Designing a nanobody against Streptomyces hemopexin

The target was hemopexin from Streptomyces.

Target sequence: MTTQDFTHDIDTILCVGNGYWIFKGDKCLKTNMAGDKLMVDEIDITASGAWPALAGTRFARDLDGIAFSNESGYYWFLKAGSCIATSGDGNQIVSSERKIAGGGGWPALDR

Starting nanobody, numbered sequentially: QVQLQESGGGLVQAGGSLRLSCAASGTILSLYDVGWYRQAPGKEREFVATIYFQGFTDYADSVKGRFTISRDNAKNTVYLQMNSLKPEDTAVYYCAVANVLSGEILYWGQGTQVTVSS

Folding the sequences together gives this model.
């Protein structure tokens, strides 16, 4: 596995119920809440144990943001004015790519 | 259909040891984070130990240095080795399987009783 330098230029992070996912390039890793232990060492964003459903999409790398919806159990990925959603296990696309503004992705931002 | 079966509980004198097993059917444990929780009468269920997807481990402060969690992927089984047992370790111990992404517990076992006599 190729080691990415996560000490600078991190693309985005996500707080979940038991820790933080950290994203850079096409890679991610997960730490505990205290930030002093790895739960998942560096893997591809699209690897088993992460979000395989993003394979072949532009969201497989260089993410601008990510959110987890406790209400739906879905993950939302943001990149370059667009968003996409996966199931809670990361294996299925549950909302195909759409524009954040004007395309139904985030209607409050349509101003 | 996923089933988790704990075993290895029982009655033991303080200072003694037990090894708990959690065997799974209907799923592959190496795809998940797998943990042990315990619940004493009249108390809330509490975290004991976890082994993460890639093999890293974590423990509650009250059991660090005494308990060791491990996984045998060939047997699809997770173990909890409990040494230097104390009366306050008395509880029903539950195996739990969690989603790696969110930490949400997906499946619970039925539990195994551990009783530590003074």

All structures, and all gains, losses and neutral effects, were computational estimates rather than measurements.

The first variant put isoleucine in place of the binder's Leu101 and asparagine in place of Ser102, both in CDR3. It ranked better and became the incumbent, the design on which further edits were made. Like leucine, Ile101 lay against target Ala50, Trp51, Tyr75 and Asp89, a partly aromatic patch suited to a hydrophobic side chain. It stopped packing against target Trp21 but kept a backbone hydrogen bond there and added another to Lys30. Asn102 traded serine's backbone bonds to target Gly17 and Tyr75 for contact with Val16. Neither edit could be credited alone.

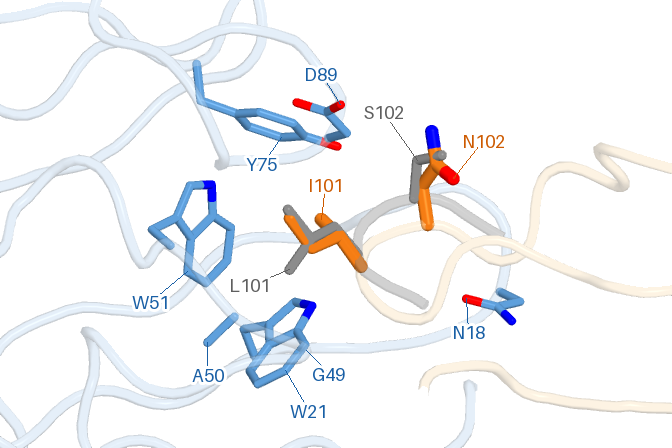
Binder Ile101 and Asn102 (orange) replacing leucine and serine (gray), near target Trp21, Trp51 and Tyr75 (blue). Throughout, dashed lines are the polar contacts of just the one model drawn; the description keeps to bonds found in a majority of the models.

Threonine in place of the binder's Asn102 ranked far worse. Asparagine had rested against target Val16, whereas this variant could not be placed reliably on the target. Threonine branches close to the backbone and may have disturbed a loop shape that serine and asparagine allowed.

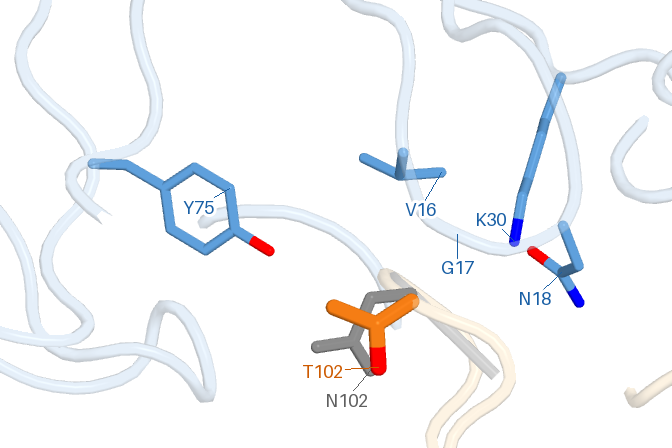
Threonine replacing binder Asn102, near target Val16, Gly17 and Asn18.

Isoleucine in place of the binder's Leu31, tyrosine in place of Phe53 and threonine in place of Asn102 were together predicted to diminish binding greatly. Leu31, in CDR1, had grazed target Ser48, and Phe53, in CDR2, had covered target Gly49. No dependable pose emerged, which Thr102 alone could explain.

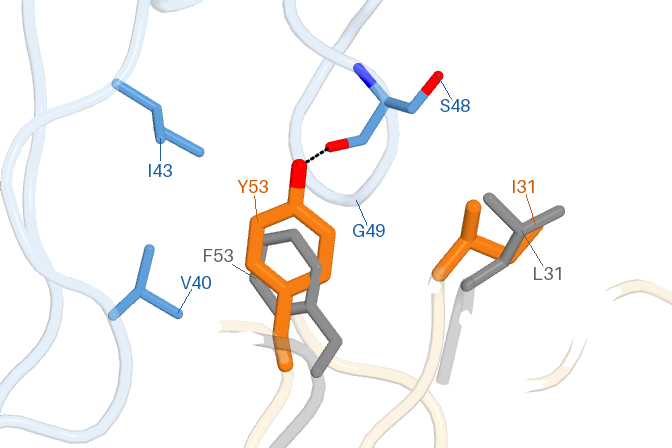
Binder edits to Tyr53 and Ile31, near target Ser48 and Gly49.

A variant with asparagine in place of the binder's Phe56, proline in place of Ile101 and threonine in place of Asn102 ranked far worse. Phe56, in CDR2, had contacted target Leu38 and Asp41; the new arrangement was uncertain. Proline restricts the backbone and lacks an amide hydrogen, a possible liability in a hydrogen-bonded loop, but Thr102 obscured its effect.

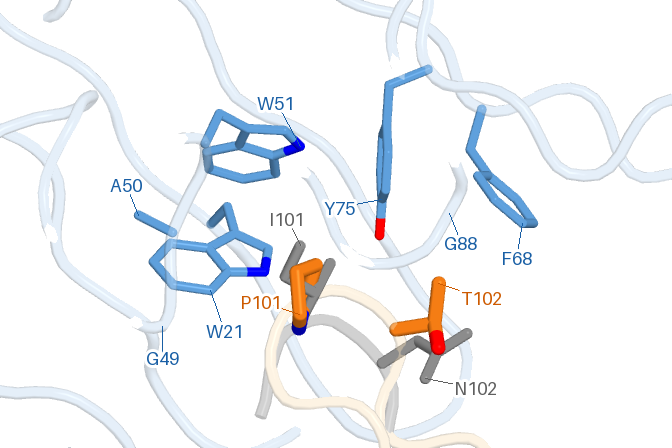
Binder edits to Pro101 and Thr102, near target Trp21, Trp51 and Tyr75.

With alanine in place of the binder's Leu31, isoleucine in place of Phe53 and tyrosine in place of Asn102, predicted binding fell sharply. The old residues had touched target Ser48, Gly49 and Val16, respectively. Without a trustworthy pose, the smaller side chains at 31 and 53 were as plausible a cause as the bulk at 102.

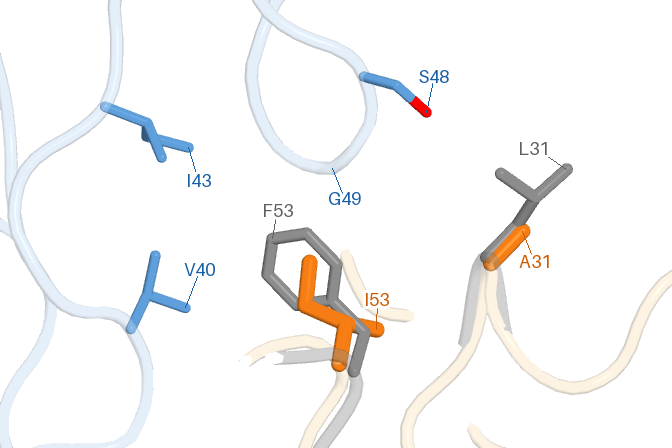
Binder edits to Ile53 and Ala31, laid onto the earlier pose near target Ser48 and Gly49.

Glutamine in place of the binder's Phe53, with histidine in place of Gln54, ranked far worse. Gln54 had lain against target Val40 and Asp41, hydrogen-bonding to the latter's backbone. The new contacts could not be established, though exchanging a nonpolar ring for a polar amide at 53 may have cost packing.

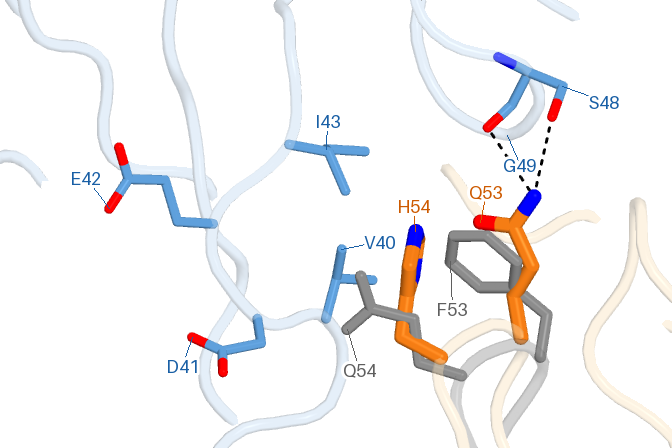
Binder edits to His54 and Gln53, near target Val40, Asp41 and Gly49.

Serine in place of the binder's Asn99 and isoleucine in place of Val100 were predicted to diminish binding. In the incumbent's CDR3, Asn99 skimmed target Gly88 and Asp89, while Val100 met target Gly49 and bonded through its backbone to Lys30. Isoleucine may have been too large, but the pose was too uncertain to tell.

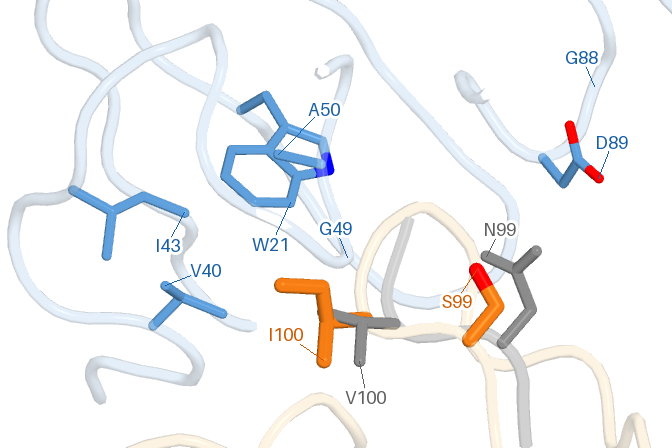
Binder edits to Ile100 and Ser99, near target Gly49, Gly88 and Asp89.

Leucine in place of the binder's Phe56 ranked better and was carried forward. It kept the packing against target Leu38 and dropped that against Asp41. A smaller aliphatic side chain perhaps fitted beside the target's leucine more comfortably than a rigid ring.

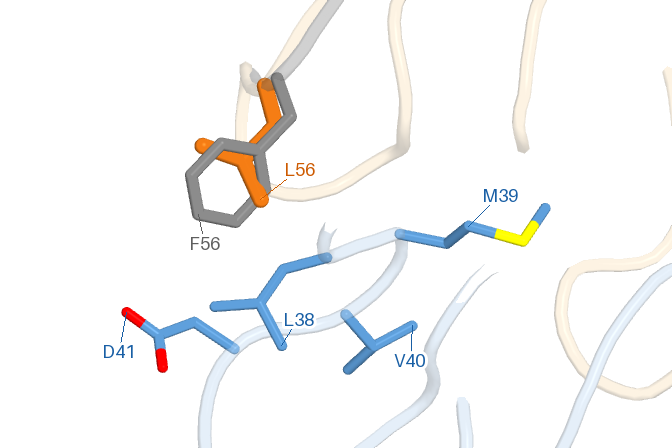
Leucine replacing binder Phe56, near target Leu38, Met39 and Asp41.

The next variant had serine in place of the binder's Ala98, proline in place of Ile101 and threonine in place of Asn102, and it ranked far worse. Ala98 had made no lasting target contact, while Ile101 had occupied the aromatic patch. As with earlier variants bearing Thr102, no reliable pose was found, so little could be learned about the other edits.

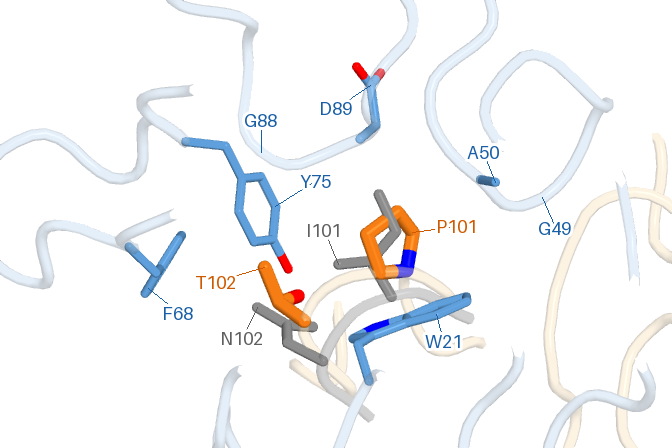
Binder edits to Pro101 and Thr102, near target Trp21, Tyr75 and Asp89.

Proline in place of the binder's Ile28 and threonine in place of Leu31 left the ranking about the same, and the incumbent stayed. Position 28 had no steady contact before or after, and Thr31 only brushed target Ser48 and Gly49, consistent with a peripheral role for CDR1.

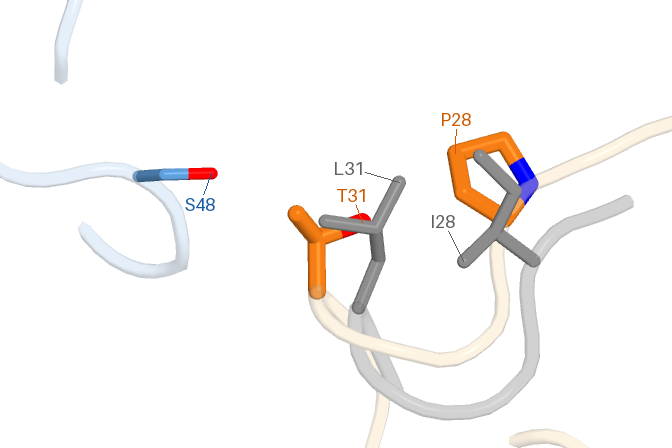
Binder edits to Thr31 and Pro28, with target Ser48.

Alanine in place of the binder's Gln54, serine in place of Ala98 and serine in place of Val100 were predicted to boost binding, giving a new incumbent. Ala54 gave up the hydrogen bond to target Asp41 and scarcely reached Val40, while Ser98 made no steady contact. Ser100 stayed against target Gly49 and hydrogen-bonded to its backbone, which glycine leaves accessible to a small polar partner. Meanwhile, binder Phe53 gained packing against target Trp21 and Ile43, and binder Leu56 against target Met39. Smaller side chains may have let these hydrophobic residues settle closer, although no edit was tested alone.

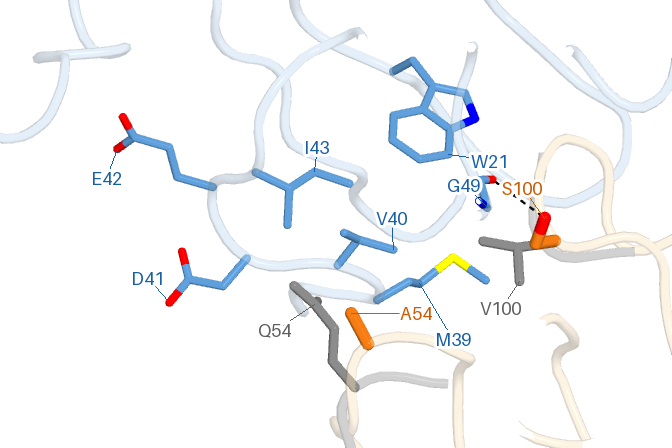
Binder edits to Ser100 and Ala54, near target Val40, Asp41 and Gly49.

Methionine in place of the binder's Leu31, tyrosine in place of Phe53 and tyrosine in place of Gly103 ranked far worse. Phe53 had nestled among target Trp21, Val40, Ile43, Ser48 and Gly49, and binder Gly103 had lightly touched target Asn18 and Lys30. A hydroxyl in the former site or a ring in the latter might have caused crowding, but no credible pose was available to show it.

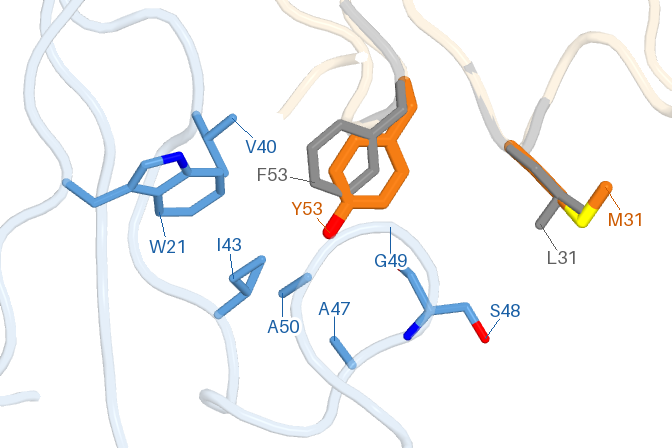
Binder edits to Tyr53 and Met31, laid onto the earlier pose near target Trp21, Ile43 and Ser48.

Aspartate in place of the binder's Leu31, arginine in place of Tyr52 and leucine in place of Phe53 were predicted to diminish binding severely. Asp31 packed against target Ser48, and Arg52 kept tyrosine's contact with target Met39. Leu53 retained target Val40, Ile43 and Gly49 but lost Trp21 and Ser48. Packing also lapsed between binder Ser100 and target Gly49, and between binder Ile101 and target Asp89. Removing both aromatic rings may have loosened the interface, though the new charges could also have contributed.

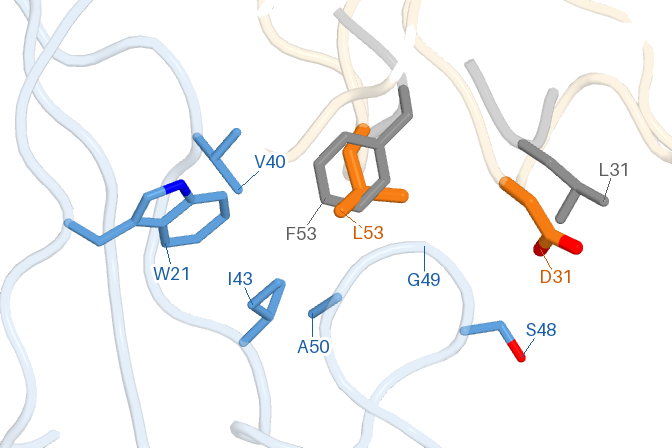
Binder edits to Leu53 and Asp31, near target Trp21, Val40 and Ser48.

With proline in place of the binder's Ile28, threonine in place of Leu31 and arginine in place of Tyr32, the design ranked better and became the incumbent. Thr31 now sat against target Ser48, which leucine had only grazed. Positions 28 and 32 made no steady contact before or after, so the contacts explained little. Pro28 and Thr31 had been neutral earlier, but on a different incumbent, so the gain could not be assigned to Arg32.

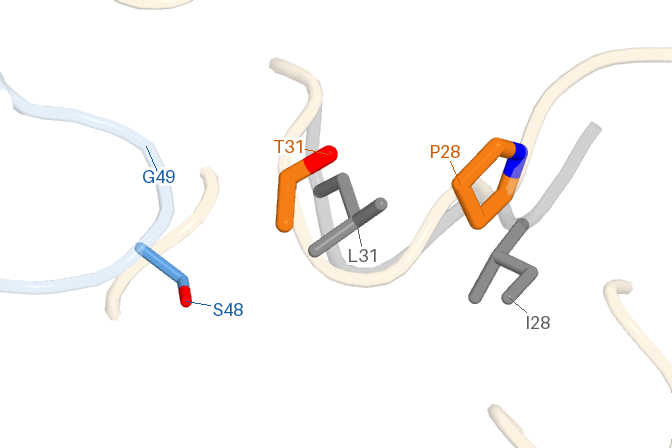
Binder edits to Thr31 and Pro28, with target Ser48 and Gly49.

Isoleucine in place of the binder's Leu56, with valine in place of Ile101, ranked worse. Ile56 kept target Leu38, Met39 and Val40 and added Asp41, while Val101 kept all of isoleucine's partners. Valine may have filled the aromatic patch less fully, or a nonpolar group beside the target's charged Asp41 may have been unfavorable, as perhaps with binder Phe56.

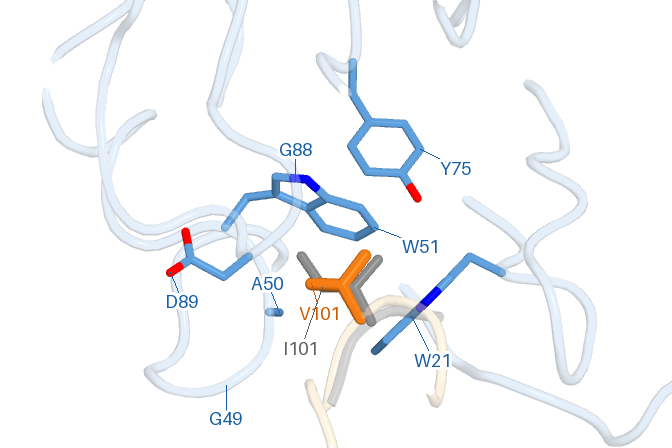
Valine replacing binder Ile101, near target Ala50, Trp51 and Tyr75.

Leucine in place of the binder's Tyr52 was predicted to diminish binding greatly. Leu52 still met target Met39, but binder Leu56 lost its packing against target Leu38 and Val40. Aromatic rings pair well with methionine, and this one may also have held CDR2 in position.

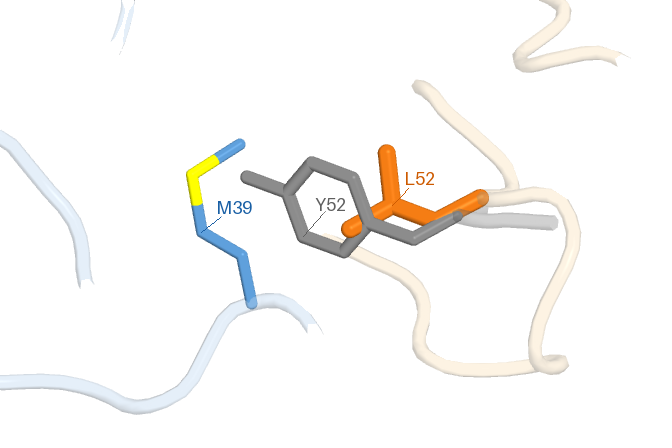
Leucine replacing binder Tyr52, beside target Met39.

The best design carried Pro28, Thr31, Arg32, Ala54, Leu56, Ser98, Ser100, Ile101 and Asn102. It ranked far better than the start, and its interface was predicted with confidence.

Final nanobody: QVQLQESGGGLVQAGGSLRLSCAASGTPLSTRDVGWYRQAPGKEREFVATIYFAGLTDYADSVKGRFTISRDNAKNTVYLQMNSLKPEDTAVYYCAVSNSINGEILYWGQGTQVTVSS

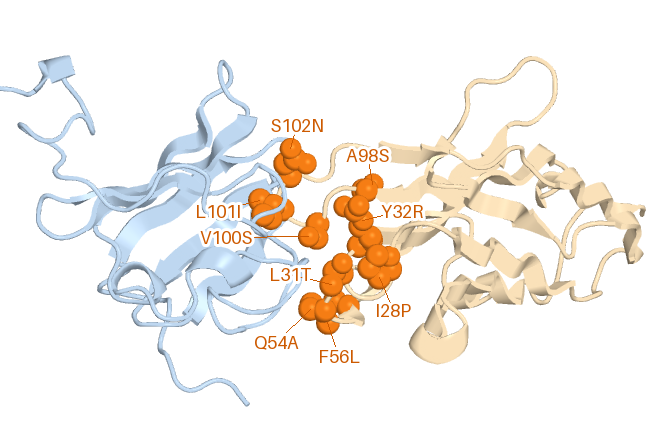
The final complex, with the target pale blue, the binder pale orange and the changed side chains as orange spheres.

Overall, the predictions favored an interface carried by the binder's CDR2 and CDR3. In CDR2, that meant an aromatic Tyr52 on target Met39, Phe53 among target Trp21, Val40 and Ile43, and an aliphatic Leu56 along target Leu38 to Val40. Binder Asp58, never edited, formed a salt bridge with target Lys37. In CDR3, they favored a small, polar Ser100 at target Gly49, a hydrophobic Ile101 against target Trp51 and Tyr75, and Asn102 beside target Val16. The clearest binder edits to avoid were threonine at 102 and leucine at 52, each strongly disfavored alone. Replacing Phe53 or putting proline at 101 always ranked far worse too, but these were tried only alongside other edits.